Substitutions in a nanobody against the toxin CcdB

The target was the bacterial toxin CcdB: MGGGRGPALREVPAVLMRFDVHRVAGSDVTLALKVQSDFHDHLDTCVVVPLIPLARTKMKPALRLQPVFNVAGQPYMLATPALASVPVGDLGDRVGSLADQHSVIVDALDFLFQGF

The starting nanobody, numbered sequentially rather than by an antibody scheme, was: EVQLLESGGGEVQPGGSLRLSCAASGFTFVFFDMSWYRQAPGKQREWVSIIYIEGSTDYAESVKGRFTISRDNAKNTLYLQMSSLRAEDTAVYYCARQKPGADDVREEAFDYWGQGTLVTVKP

Predicted structure:
């Protein structure tokens, strides 16, 4: 045990929780929503969907597919078709959670993959 | 370190086609808007096309209907499919990453550039 006090076990490492919203390395504008189940947190990668500030979107958000959420007081569009696997090390600070919106997010993912 | 490496340039006859590729590394590709620029001999760089994170695209008027920008986020690669090539398309083509927060396509809106790939359309 590091530190001679079992204190490494008492330090909480950075934790990726499903539907947490993270900053992305190299960008302080577009955010990443973790959509991967926490069961798979042993992987070196994480499946995320970009959250794009609504003011920067070039097209009207598609209903159901690209829902809009408030994150830290600003509206973001979930760019569901841009879903991607990224190295865990590319995810920065957590800025919030959309866990209370999980049904809307899961519906968008189902709509992407199923079409209905 | 951010790197952008273009390939696929070459010589082509008028009316021909080429596909350019830009291999991206050192950043999380899917989270950035990406553009192609070109510079003809003795001319200023000009913007050609952009693809946004959400998948929408835009084109310079001179290439609309002839060029198609696309991206493969799994391969961290940007593409430019060029068709119906003309002598005026002869240029060095550059891949560029847009600065986070930028809302136009002027040169200063881009923070990293590739070294370019030469496209020559024979007269």

All structures and changes in binding described here were predicted, not measured.

The first candidate was T28W, in the binder's CDR1 loop. Predicted affinity for the target fell far below that of the starting design, which remained the incumbent, the best design so far. Threonine had rested against target V86 and hydrogen-bonded to target D90. The tryptophan variant could not be placed reliably on CcdB, perhaps because its large ring system needed more room than the site offered.

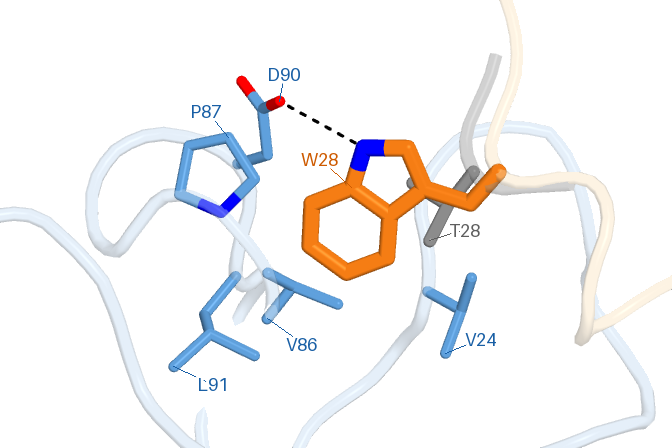
T28W near target V24, V86 and D90, with the old side chain in gray, the new one in orange and target residues in blue. Dashes in these pictures mark polar contacts in a single prediction; the description keeps to bonds found in a majority of the models.

For E54L, in CDR2, the affinity prediction pointed steeply down. The glutamate had formed a hydrogen bond to the backbone of target K58 and lain against target M77. No dependable structure emerged for the variant, but a leucine side chain cannot accept a hydrogen bond, so losing that anchor was a plausible cause.

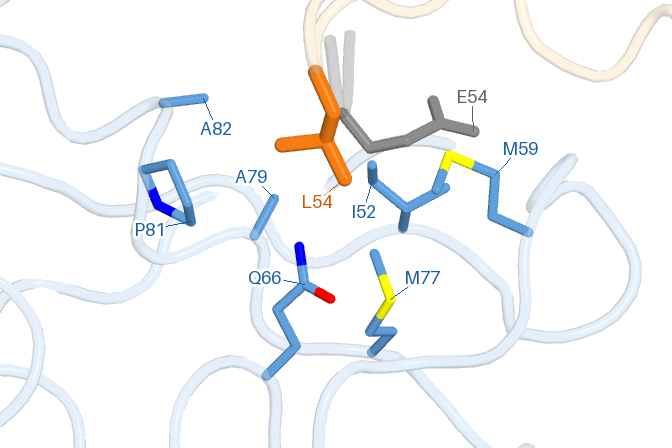
E54L among target residues including I52, M59 and M77.

Following T28V + F31N, both in CDR1, the target was expected to be bound far worse than by the incumbent. Binder F31 had occupied a largely hydrophobic patch formed by target V24, T30, A32, V48 and P50. Small, polar asparagine seemed a poor match for it, while valine gave up the hydroxyl that had bonded to target D90. With the modelled complex uncertain, this candidate could not separate the two effects.

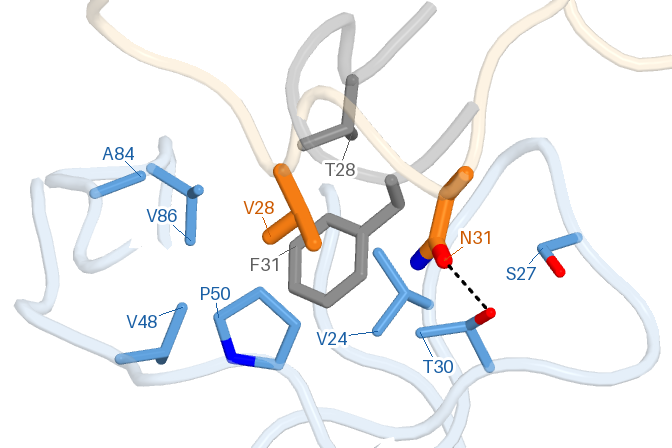
T28V + F31N with target V24, T30, V48, P50 and V86.

Carrying V30Q, the binder was predicted to bind far worse than the incumbent. This CDR1 valine had nestled against target A82 and A84, whose methyl side chains offer nothing for an amide to bond with. Glutamine was probably too long or too polar for that surface, though its position could not be established.

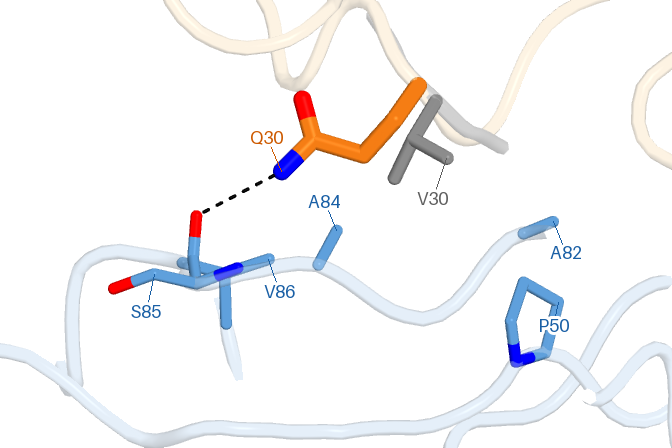
V30Q beside target A82, A84 and their neighbours.

After T28V + D58E, in CDR1 and CDR2, predicted affinity improved, and this candidate became the incumbent. Binder V28 lost threonine's hydrogen bond but stayed against target V86 and D90 and also reached target V24. Binder E58 just grazed target K58, where the shorter aspartate had made no steady contact. Either the added hydrophobic contact or the longer reach toward a positive charge could have helped, and both substitutions were carried forward.

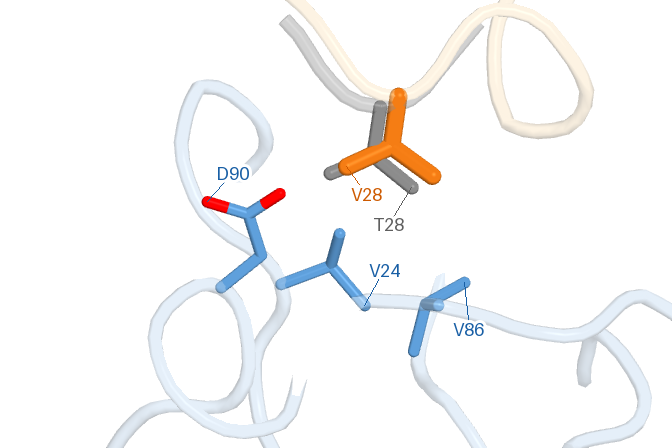
T28V with target V24, V86 and D90.

The next candidate combined F32S + P100R, and computed affinity went sharply down. Binder F32 in CDR1 had covered target G26 and S27, while binder P100 in CDR3 had met S27 and V29 of the same target loop. The variant had no convincing bound arrangement. Removing the aromatic ring, exchanging rigid proline for a long charged chain, or both may have undone the fit around that loop.

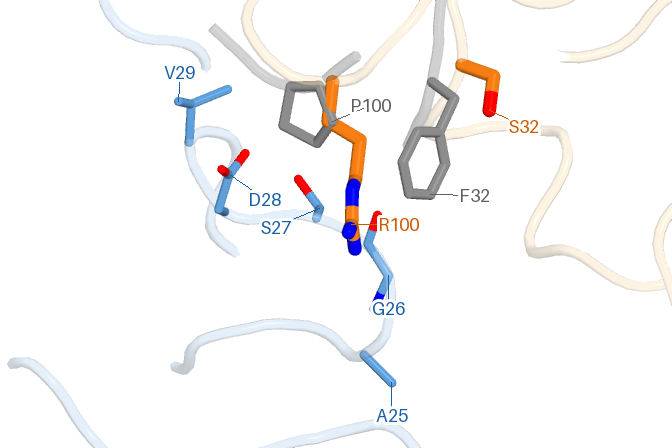
F32S + P100R along target residues A25 to V29.

Following Y52D, in CDR2, CcdB was expected to be held much more weakly than by the incumbent. The tyrosine had lain against target K58. An aspartate might seem a natural partner for lysine, yet no trustworthy complex resulted. Lysine also has a long hydrocarbon stem, and a broad ring against it may have been worth more than an opposite charge on a short side chain.

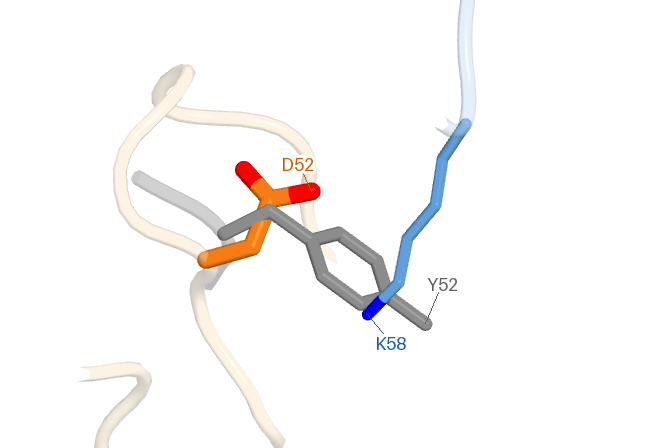
Y52D next to target K58.

With F31M, the nanobody was predicted to bind far worse than the incumbent. Methionine kept the contacts with target V24, A32 and P50 but lost those with T30 and V48. Hydrophobic character alone was apparently not enough: a slim, flexible chain did not cover this patch as the flat phenyl ring had.

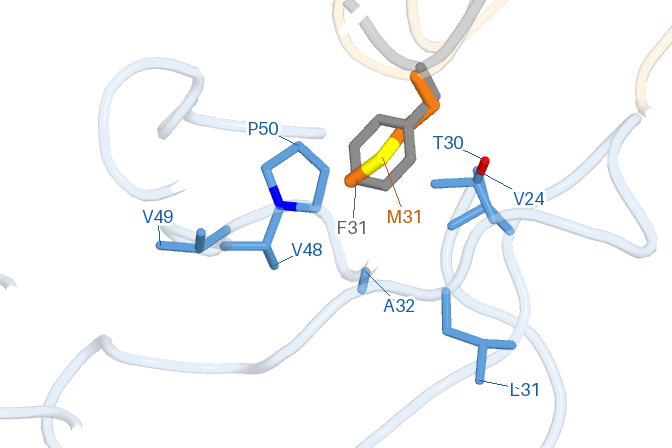
F31M with target V24, T30, A32, V48 and P50.

Modelled affinity after V28T + F32Y was reduced. Restoring threonine recovered the hydrogen bond to target D90 and gave up the contact with target V24. Binder Y32 only skimmed target A25, G26 and S27, whereas phenylalanine had sat firmly against G26 and S27. Both substitutions loosened CDR1 packing, so either could have been responsible.

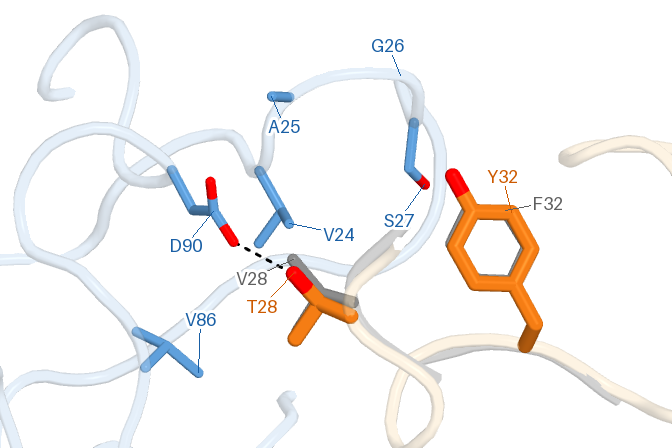
V28T + F32Y with target V24 to S27, V86 and D90.

For I53L, in CDR2, the affinity prediction went down. Isoleucine had touched target T30, P50 and I52. Leucine retained P50 and I52 but missed T30, and the neighbouring binder residue E54 lost its contact with target M77. The two side chains are isomers, which suggested that the position of the branch mattered, both for direct contact and for seating the loop.

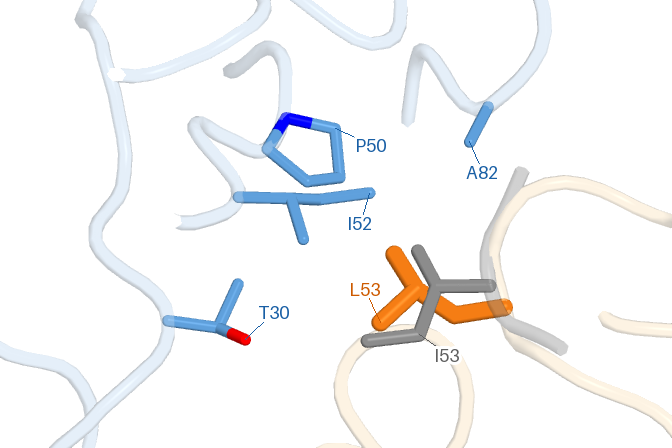
I53L with target T30, P50, I52 and A82.

Following E58Y, the target was expected to be bound less well than by the incumbent. Where glutamate had only brushed target K58, tyrosine leaned on it and hydrogen-bonded to its backbone. Meanwhile, target M59 gained a contact with binder S56 and lost one with binder E54. That shift, or the loss of a negative charge near the lysine, may have outweighed the new bond, but the contacts gave no clear explanation.

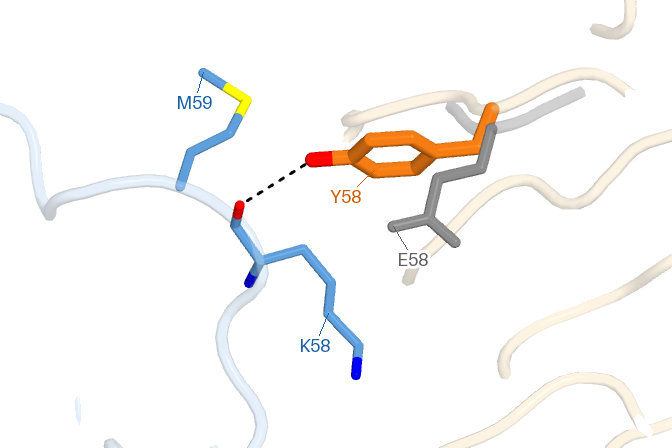
E58Y beside target K58 and M59.

Carrying Y52Q, the binder was predicted to bind worse than the incumbent. Glutamine still lay against target K58, and binder S56 picked up a contact with target M59, so no missing partner explained the decline. Together with the larger drop for aspartate, the result suggested that the lysine was better matched by a broad aromatic surface than by a smaller polar group.

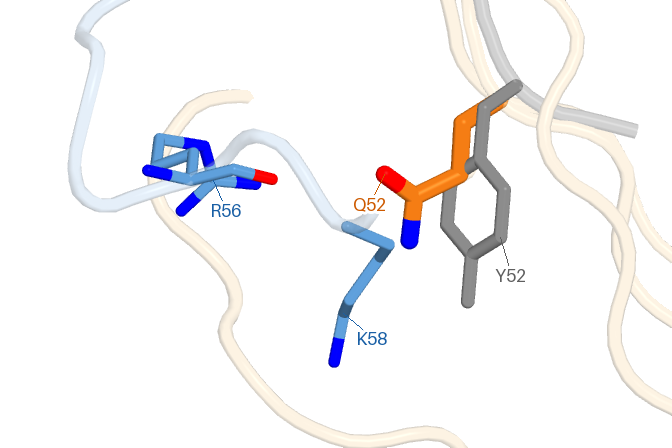
Y52Q with target R56 and K58.

Predicted affinity after F31L was greatly reduced, and the variant had no reliable placement on the target. Leucine is hydrophobic, but shorter than phenylalanine and not flat. As with methionine, the likely shortcoming was a failure to span the patch from target V24 and T30 across to V48 and P50.

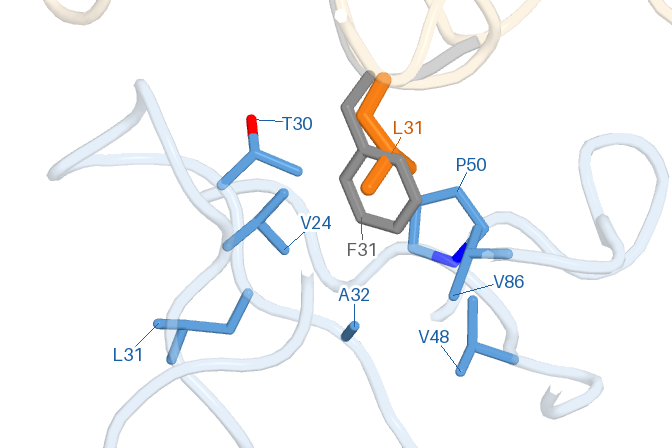
F31L among target V24, T30, A32, V48 and P50.

For D33N, in CDR1, computed affinity went up, and the substitution joined the incumbent. Aspartate had made only glancing contact with target R56, and asparagine made no steady target contact at all, so direct interactions did not account for the gain. Removing a charge while keeping nearly the same shape may have eased burial of the residue or helped the nearby binder loops settle.

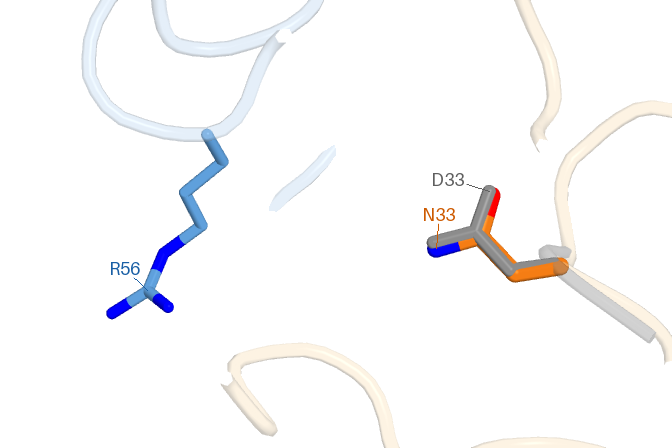
D33N near target R56.

Following S56K, in CDR2, the target was expected to be bound better than by the incumbent, which this candidate replaced. Serine had scarcely reached target K58, whereas lysine lay against it, and binder E54 gained a contact with target I52. Two lysines might be expected to repel, but their stems can touch while their charged tips point apart. A snugger CDR2 fit was a plausible source of the gain.

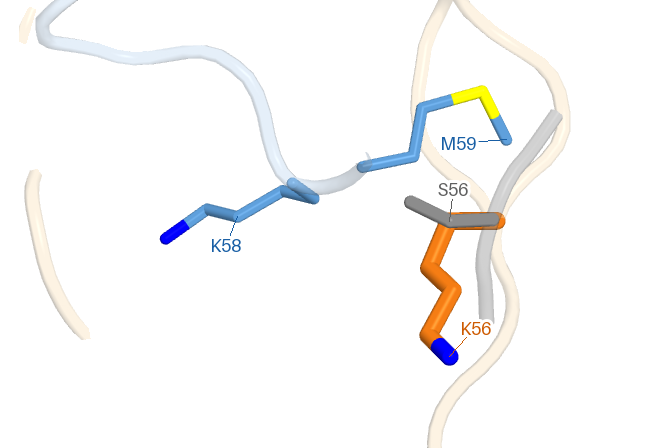
S56K beside target K58 and M59.

With A102L, in CDR3, the nanobody was predicted to bind far worse than the incumbent. Alanine had lightly touched target R56, and the larger leucine found no lasting contact with the target. So small a loss hardly explained so large a drop. The extra bulk may instead have disturbed the shape of CDR3.

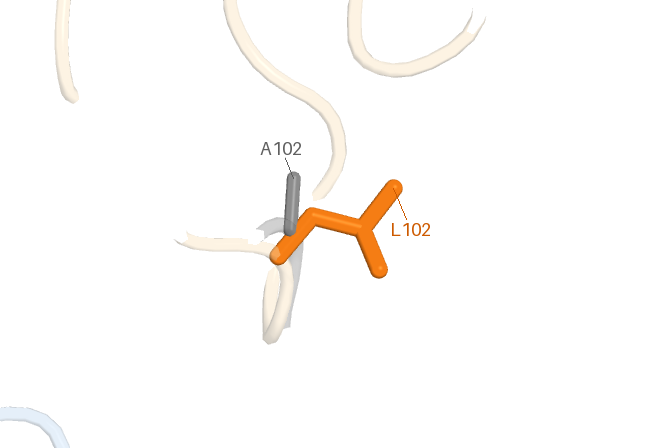
A102L, with no target residue close enough to be drawn.

Modelled affinity after Y52M + P100I was much reduced, and the bound arrangement became uncertain. The pair removed the CDR2 ring that had rested on target K58 and the CDR3 proline that had met target S27 and V29. Earlier replacements of binder Y52 had also fared poorly, but losing proline's backbone constraint could have contributed too, and neither substitution was tested alone.

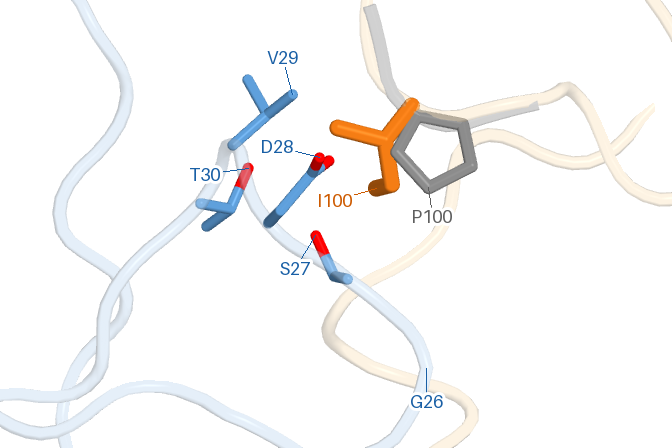
P100I, with the variant laid onto the earlier design's pose, beside target G26 to T30.

For V30I, the affinity prediction pointed down. Isoleucine touched target A82 and A84 just as valine had, so the contacts did not reveal the cause. Its extra carbon found no new partner, and the steeper decline with glutamine was also consistent with a site that had little room to spare.

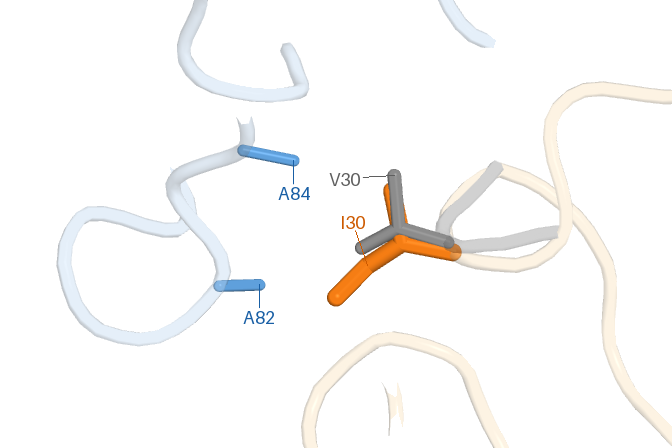
V30I against target A82 and A84.

Following E54W, CcdB was expected to be bound far more weakly than by the incumbent. By then, the glutamate lay among target I52, K58, M59 and M77 while hydrogen-bonding to the K58 backbone. Tryptophan, like leucine before it, gave no credible complex. Hydrophobic bulk apparently could not stand in for a slender side chain ending in a hydrogen-bond acceptor.

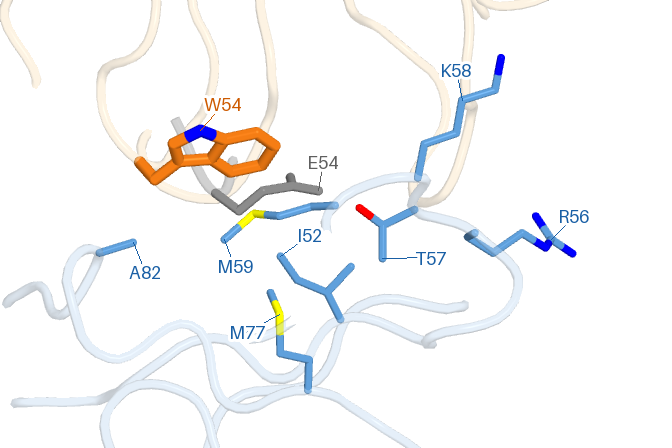
E54W with target I52, K58, M59 and M77.

The best design overall carried T28V + D33N + S56K + D58E and was predicted to bind far better than the starting nanobody, with a confidently modelled interface. Its sequence was: EVQLLESGGGEVQPGGSLRLSCAASGFVFVFFNMSWYRQAPGKQREWVSIIYIEGKTEYAESVKGRFTISRDNAKNTLYLQMSSLRAEDTAVYYCARQKPGADDVREEAFDYWGQGTLVTVKP

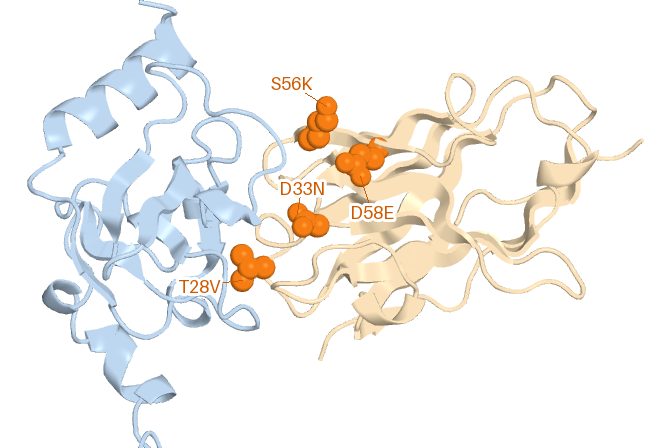
The whole final complex, with the target in pale blue, the binder in pale orange and the side chains that differ from the start as orange spheres.

Taken together, the predictions favored a closely fitted hydrophobic CDR1. At its centre was binder F31, on the patch of target V24, T30, A32, V48 and P50, where neither methionine nor leucine sufficed. Around it sat a compact valine at binder position 30 against target A82 and A84, and phenylalanine at 32 over target G26 and S27. Valine at 28, reaching target V24 and V86, was favored jointly with glutamate at binder position 58, and neutral asparagine was preferred to aspartate at 33.

In CDR2, the predictions favored isoleucine at 53 against target T30, P50 and I52, and a cluster around target K58: the binder's aromatic Y52, its long K56, and E54 bonding to the lysine's backbone. In the final CDR3, P100 met target S27 and V29, while target R56 formed a hydrogen bond with the backbone of binder G101 and a salt bridge with binder D103. Those two binder positions were never varied, but between them small alanine was strongly preferred to leucine.

The changes to avoid in the binder, according to these predictions, were added bulk at 28, 30 or 102, loss of the ring at 31 or 52, leucine at 53, hydrophobic replacements at 54 and tyrosine at 58. At the closely packed positions, CcdB appeared to favor a particular side-chain shape, and similar chemistry alone was not enough.